Designing a minibinder against HslV

A phenylalanine on a target helix sits at the middle of this site, with charged residues and a tyrosine nearby. The target is HslV, an ATP-dependent protease subunit from Bradyrhizobium sp. All structures are computed, and every verdict on binding is a prediction from a modelled interface, not a measurement.

Target sequence: MHATSHEPAVWHGTTILTVRKGGRVVIGGDGQVSIGQTVIKSNARKVRKLGKGDVIGGFAGATADAFTLFERLESKLEQYPGQLTRAAVELAKDWRTDRYLRRLEAMMIVADKEVSLVLTGTGDVLEPEAGVMAIGSGGNYALAAARALIDTDKDAESIVRRSLDIAADICVYTNRNITIEALAAE

Starting binder, 89 residues: QDLFSDEELKEILESFIKRFLKYYPYYEKYKNGEFDEEDEEDVGGLEQYEYYKEIIEFLYENYLKDLESEEGKKIRERAKKFMEKYFNQ

The starting binder surrounds that phenylalanine, the target's Phe67, with side chains from its N-terminal loop and first two helices. Each round changes the best binder so far, called the reference, which stays in place unless beaten.

Round 1 changes phenylalanine 16 to leucine, glutamine 48 to isoleucine, tyrosine 51 to threonine and phenylalanine 58 to leucine. Both phenylalanines rest on the target's Phe67, and the other two residues on its Tyr100. Predicted affinity decreases. The Tyr100 contacts survive, but neither leucine reaches Phe67, so thinner packing there may be the cost.

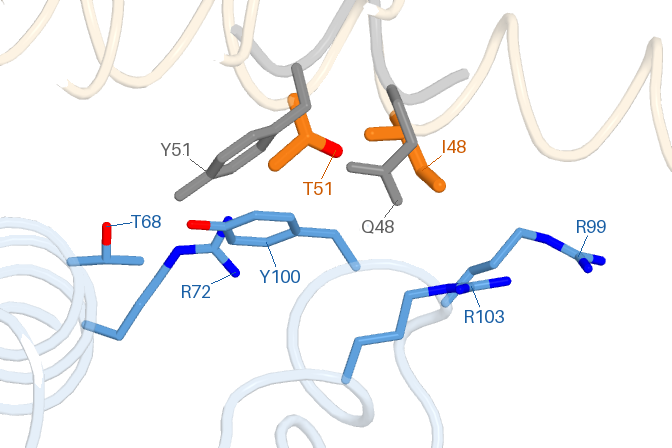
Tyrosine 51 to threonine and glutamine 48 to isoleucine near the target's Arg99 and Tyr100, with old side chains gray, new ones orange and target residues blue. Only one of the repeated predictions is pictured each time, with dashes for its possible hydrogen bonds; some don't hold up in repeat predictions, and the text doesn't count them.

Round 2 changes aspartate 2 to tryptophan and tyrosine 51 to tryptophan. The former makes a backbone hydrogen bond with the target's Arg45, and the latter leans on its Tyr100. The variant is expected to be a much weaker binder. No reliable pose emerges; either bulky ring may be hard to accommodate.

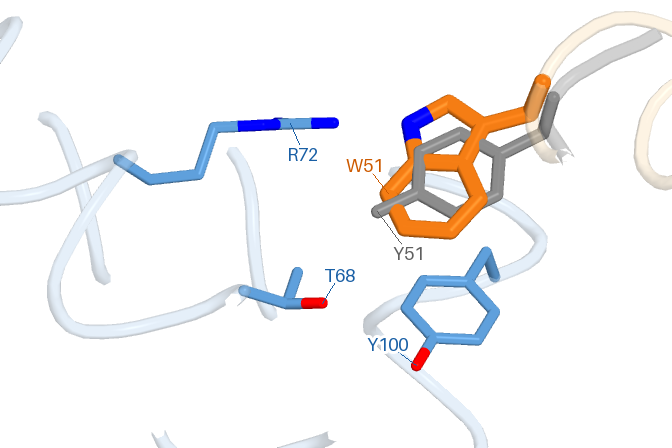
Tyrosine 51 to tryptophan, overlaid on the earlier pose near the target's Thr68, Arg72 and Tyr100.

Round 3 changes phenylalanine 4 to tyrosine and phenylalanine 16 to histidine. Both touch the target's Phe67, and they also meet its Arg48 and Ala64, respectively. The pair is predicted to destabilize the complex. Those contacts persist, but the binder's Leu3 loses a backbone hydrogen bond to the target's Arg45. Polar histidine may also suit this greasy patch poorly.

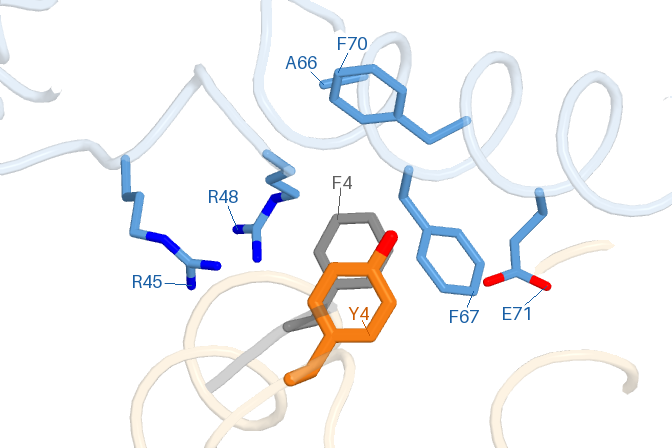
Phenylalanine 4 to tyrosine beside the target's Arg48 and Phe67.

Round 4 changes glutamate 8 to leucine and tyrosine 23 to methionine. The glutamate, in the first helix, forms salt bridges with the target's Arg45 and Arg48, while the tyrosine grazes its Arg103. Predicted affinity decreases sharply. The binder cannot be placed with confidence, plausibly because leucine offers the arginines no countercharge.

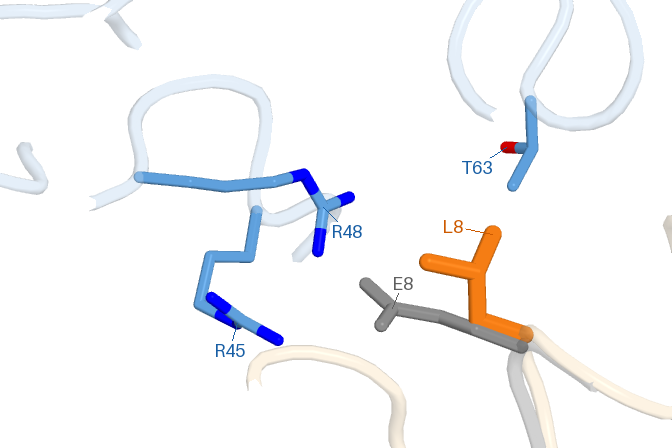
Glutamate 8 to leucine, overlaid on the earlier pose near the target's Arg45 and Arg48.

Round 5 changes serine 15 to glutamine and asparagine 62 to lysine. The serine just brushes the target's Ala64, and the asparagine has no lasting partner. The changes are predicted to boost binding, and this becomes the reference. Gln15 lies against the target's Ala64 and hydrogen-bonds to its backbone, while Lys62 forms a salt bridge with its Glu71. Both longer side chains seem to span gaps, though their shares cannot be separated.

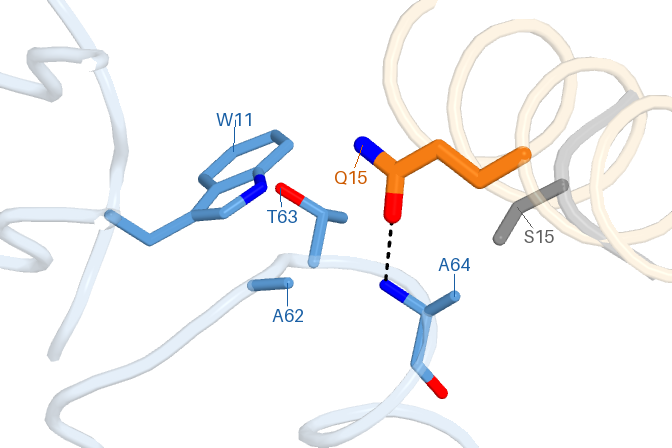
Serine 15 to glutamine near the target's Thr63 and Ala64.

Round 6 changes leucine 3 to glutamate and lysine 62 to isoleucine. The leucine sits against the target's Arg48 and Leu50, and the lysine pairs with its Glu71. These changes are predicted to diminish binding severely. The pose becomes uncertain, perhaps from losing nonpolar packing and a salt bridge together.

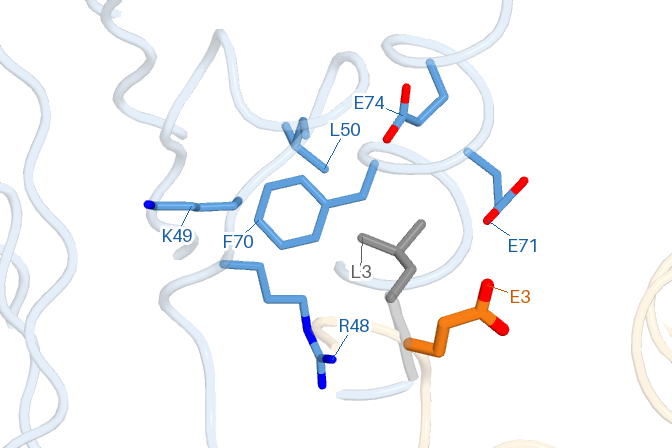
Leucine 3 to glutamate near the target's Arg48 and Leu50.

Round 7 changes glutamine 15 to proline and phenylalanine 58 to glycine, at positions touching the target's Ala64 and its Phe67 and Glu71, respectively. This is expected to be a far weaker binder. No dependable pose is found. Proline and glycine both disfavor helices, so the binder's own structure may suffer along with its contacts.

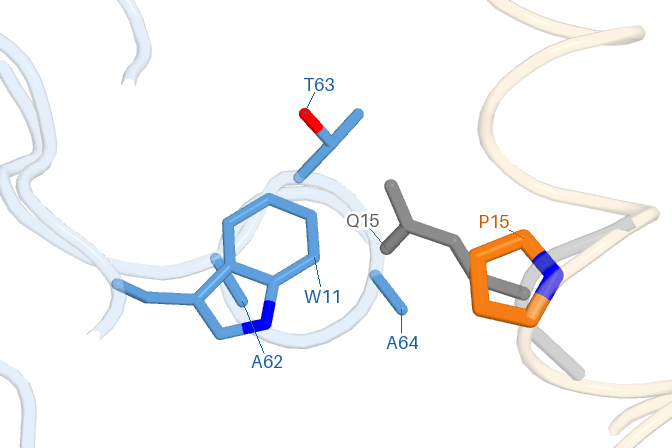
Glutamine 15 to proline near the target's Thr63 and Ala64.

Round 8 changes aspartate 2 to asparagine, glutamate 8 to methionine, glutamine 15 to alanine and tyrosine 23 to aspartate. Glu8 bridges the target's Arg45 and Arg48, Gln15 bonds to its Ala64, and the others make only glancing contact. Predicted affinity decreases steeply. The binding mode is unresolved, and the missing charge at position 8 is again one suspect.

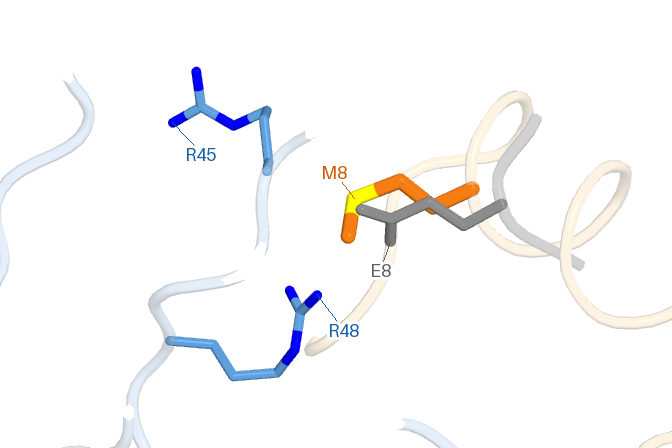
Glutamate 8 to methionine near the target's Arg45 and Arg48.

Round 9 changes phenylalanine 4 to isoleucine, isoleucine 55 to phenylalanine and tyrosine 63 to serine. All three pack against the target's Phe67, and the tyrosine also hydrogen-bonds to its Glu71. The set is predicted to destabilize the complex greatly. No trustworthy pose remains, probably because the pocket around Phe67 is reshaped on several sides at once.

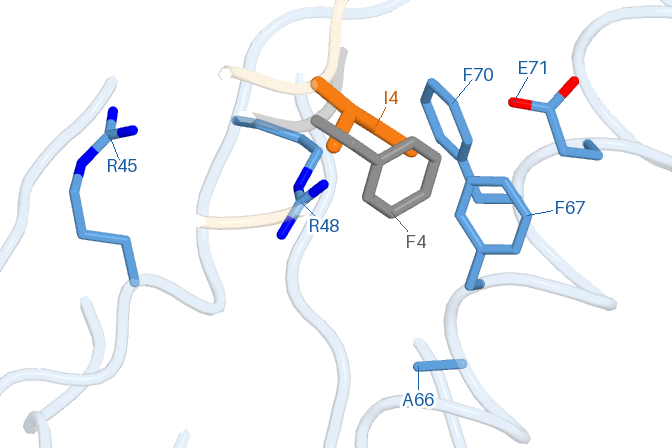
Phenylalanine 4 to isoleucine near the target's Arg48 and Phe67.

Round 10 changes phenylalanine 4 to tyrosine, phenylalanine 16 to leucine and tyrosine 51 to threonine. The phenylalanines flank the target's Phe67, while the tyrosine touches its Tyr100 and hydrogen-bonds to its Thr68. Predicted affinity decreases. Leu16 falls short of the target's Phe67, the Thr68 bond disappears, and the binder's Leu3 and Ile12 lose some packing. These small losses may add up.

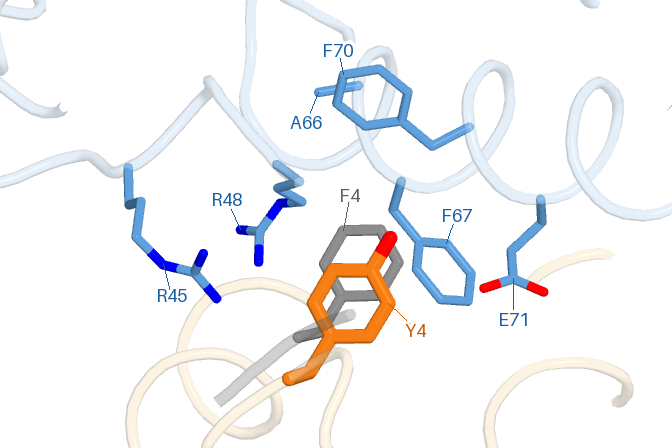
Phenylalanine 4 to tyrosine near the target's Arg48, Phe67 and Phe70.

Round 11 changes serine 5 to lysine and glutamate 8 to tyrosine. The serine skims the target's Arg45, which the glutamate engages along with Arg48. The result is expected to be a much weaker binder. Its placement is unreliable, and adding positive charge while removing negative charge beside arginines is a likely cause. Every replacement of Glu8 has fared this way, though none was made alone.

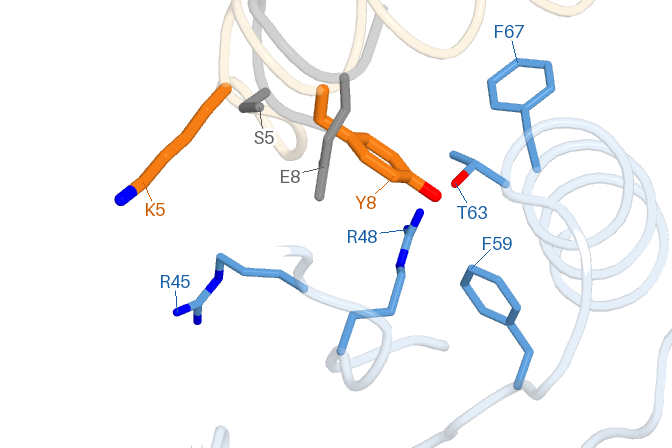
Glutamate 8 to tyrosine and serine 5 to lysine near the target's Arg45 and Arg48.

Round 12 changes phenylalanine 4 to tyrosine, tyrosine 51 to threonine, tyrosine 52 to leucine and phenylalanine 58 to leucine. The phenylalanines touch the target's Phe67, Tyr51 meets its Thr68 and Tyr100, and Tyr52 has no stable contact. The combination is predicted to stabilize the complex and becomes the reference. The binder's Thr51, Leu52 and Ile55 now gather on the target's Tyr100, while Leu58 keeps only its contact with the target's Glu71. Leu52 may be what helps, since the other changes all appeared in losing variants, but it is never tested alone.

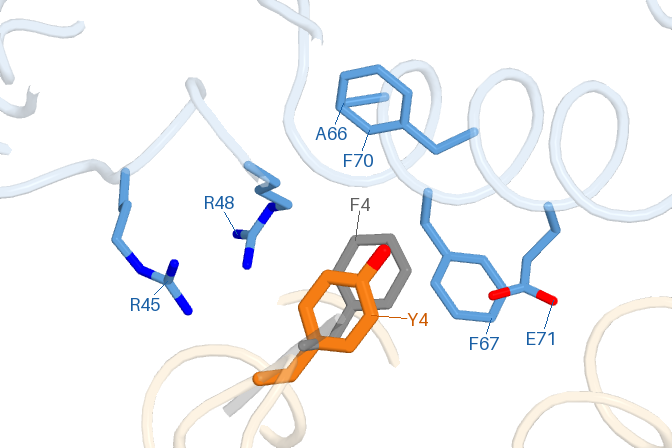
Phenylalanine 4 to tyrosine near the target's Arg48, Phe67 and Glu71.

Round 13 changes aspartate 2 to serine, leucine 3 to glutamate and glutamine 48 to glutamate. The aspartate is free, the leucine lies on the target's Arg48, and the glutamine touches its Tyr100 and Arg103 and bonds to its Arg99 backbone. The changes are predicted to diminish binding. Glu48 gains a salt bridge with the target's Arg103, which apparently fails to repay the lost Arg99 bond and the packing at position 3. Glu3 keeps its backbone bonds, so it alone seems unlikely to explain round 6.

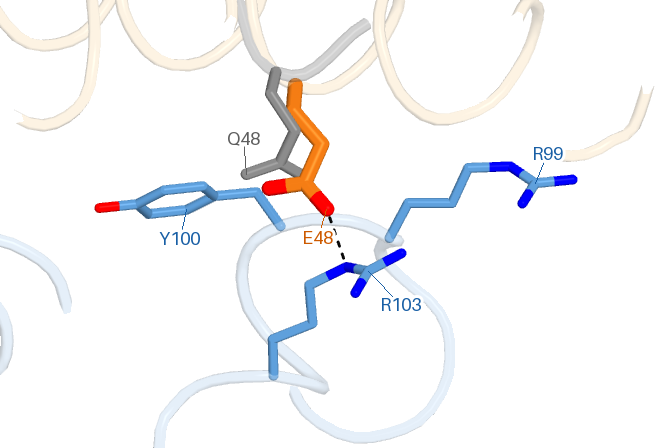
Glutamine 48 to glutamate beside the target's Arg99, Tyr100 and Arg103.

Round 14 changes tyrosine 4 to phenylalanine and lysine 62 to asparagine, restoring starting residues. The tyrosine contacts the target's Arg48 and Phe67, and the lysine its Glu71. Predicted affinity decreases. Phe4 keeps those contacts and adds the target's Phe70, whereas Asn62 holds nothing, pointing to the lost salt bridge as the likelier cause.

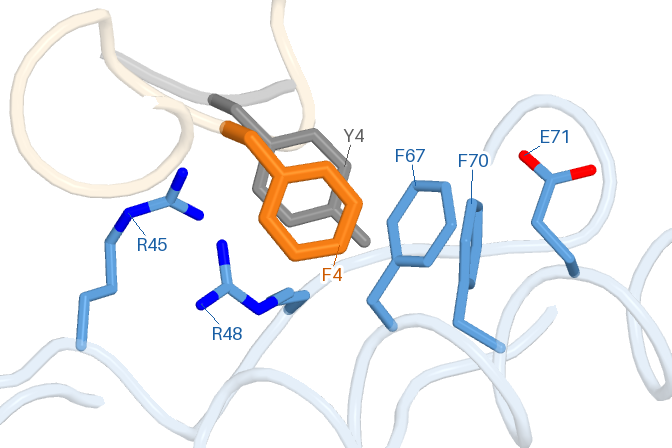
Tyrosine 4 to phenylalanine near the target's Arg48, Phe67 and Phe70.

Round 15 changes glutamate 7 to tyrosine and glutamate 47 to tyrosine. The glutamates form salt bridges with the target's Lys41 and Arg99, respectively. Predicted affinity is about level, so the reference stands. The binder adopts a different pose, with Tyr7 unengaged and Tyr47 hydrogen-bonded to the target's Arg162, so the tie says little about the original salt bridges.

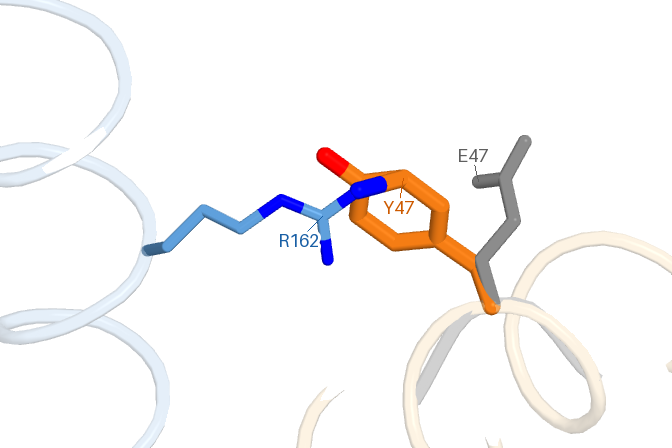
Glutamate 47 to tyrosine near the target's Arg162, with the old binder overlaid on the new pose.

Round 16 changes phenylalanine 16 to leucine, phenylalanine 35 to tyrosine and glutamine 48 to isoleucine. Phe16 covers the target's Ala64 and Phe67, Phe35 makes no regular contact, and Gln48 meets the target's Arg99, Tyr100 and Arg103. The variant is expected to be a stronger binder and becomes the reference. Leu16 keeps only Ala64, Ile48 packs against all the glutamine's partners, and the binder's Glu40 gains a salt bridge to the target's Arg99. Leu16 and Ile48 were part of round 1's loss, so their worth may depend on neighbors such as Leu52; the contacts do not settle this.

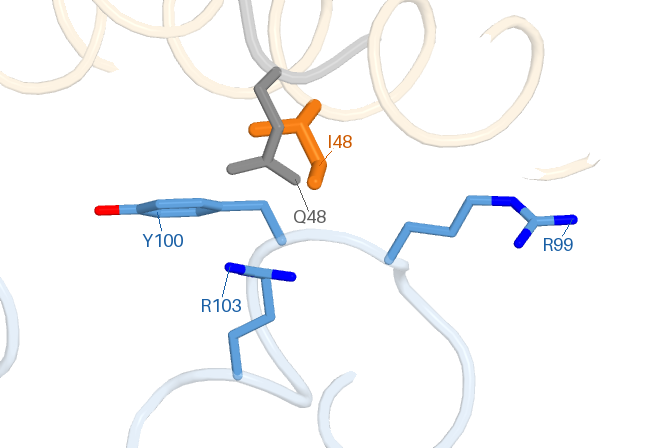
Glutamine 48 to isoleucine beside the target's Arg99, Tyr100 and Arg103.

Round 17 changes tyrosine 23 to phenylalanine and glutamate 47 to aspartate. The tyrosine now hydrogen-bonds to the target's Arg103, and the glutamate pairs with its Arg99. The changes are predicted to boost binding and are kept. Phe23 packs against Arg103, and Asp47 preserves the salt bridge. The binder's Glu41 also pairs with that Arg103, perhaps replacing the lost hydroxyl, and Thr51 reaches the target's Asp98.

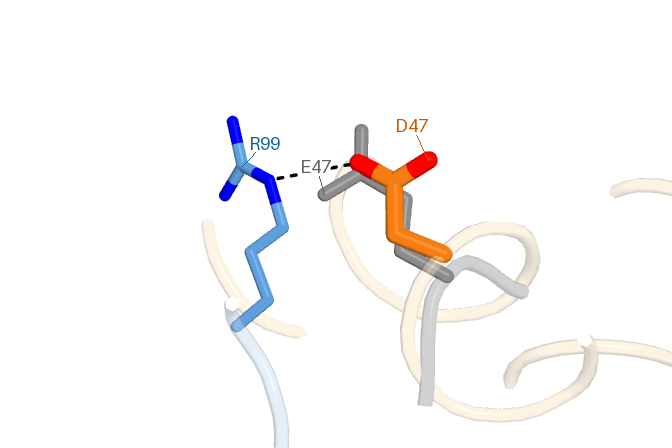
Glutamate 47 to aspartate beside the target's Arg99.

This design, combining rounds 5, 12, 16 and 17, is the best overall. It has a confidently modelled interface and is expected to be a far stronger binder than the start.

Final sequence: QDLYSDEELKEILEQLIKRFLKFYPYYEKYKNGEYDEEDEEDVGGLDIYETLKEIIELLYEKYLKDLESEEGKKIRERAKKFMEKYFNQ

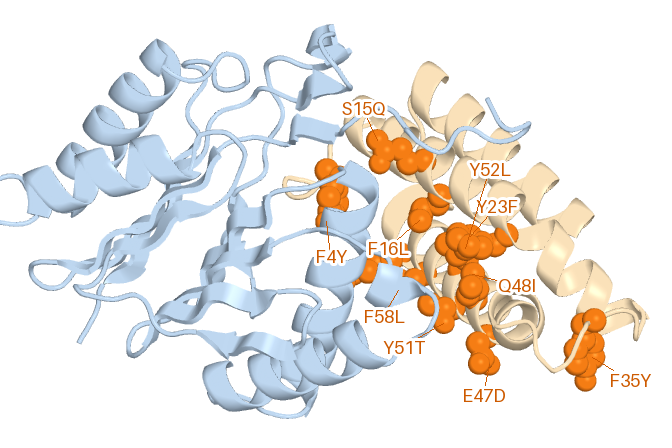
The final complex, with the target pale blue, the binder pale orange and side chains that differ from the start as orange spheres.

The predictions favor two nonpolar clusters edged with complementary charges. The target's Phe67 takes aromatics at binder positions 4 and 63 and aliphatic side chains at 12, 55 and 59. Its Tyr100 takes compact residues: Ile48, Thr51, Leu52 and Ile55.

Around these, the predictions favor binder Glu8 facing the target's Arg45 and Arg48, Lys62 facing its Glu71, Gln15 reaching its Ala64 backbone, and acids at 40, 41 and 47 facing its Arg99 and Arg103. They disfavor removing Glu8's charge, replacing Leu3 with an acid, putting proline or glycine in the contacting helices, and remodelling several sides of the Phe67 pocket at once. Each preference comes from grouped changes and may shift with its neighbors.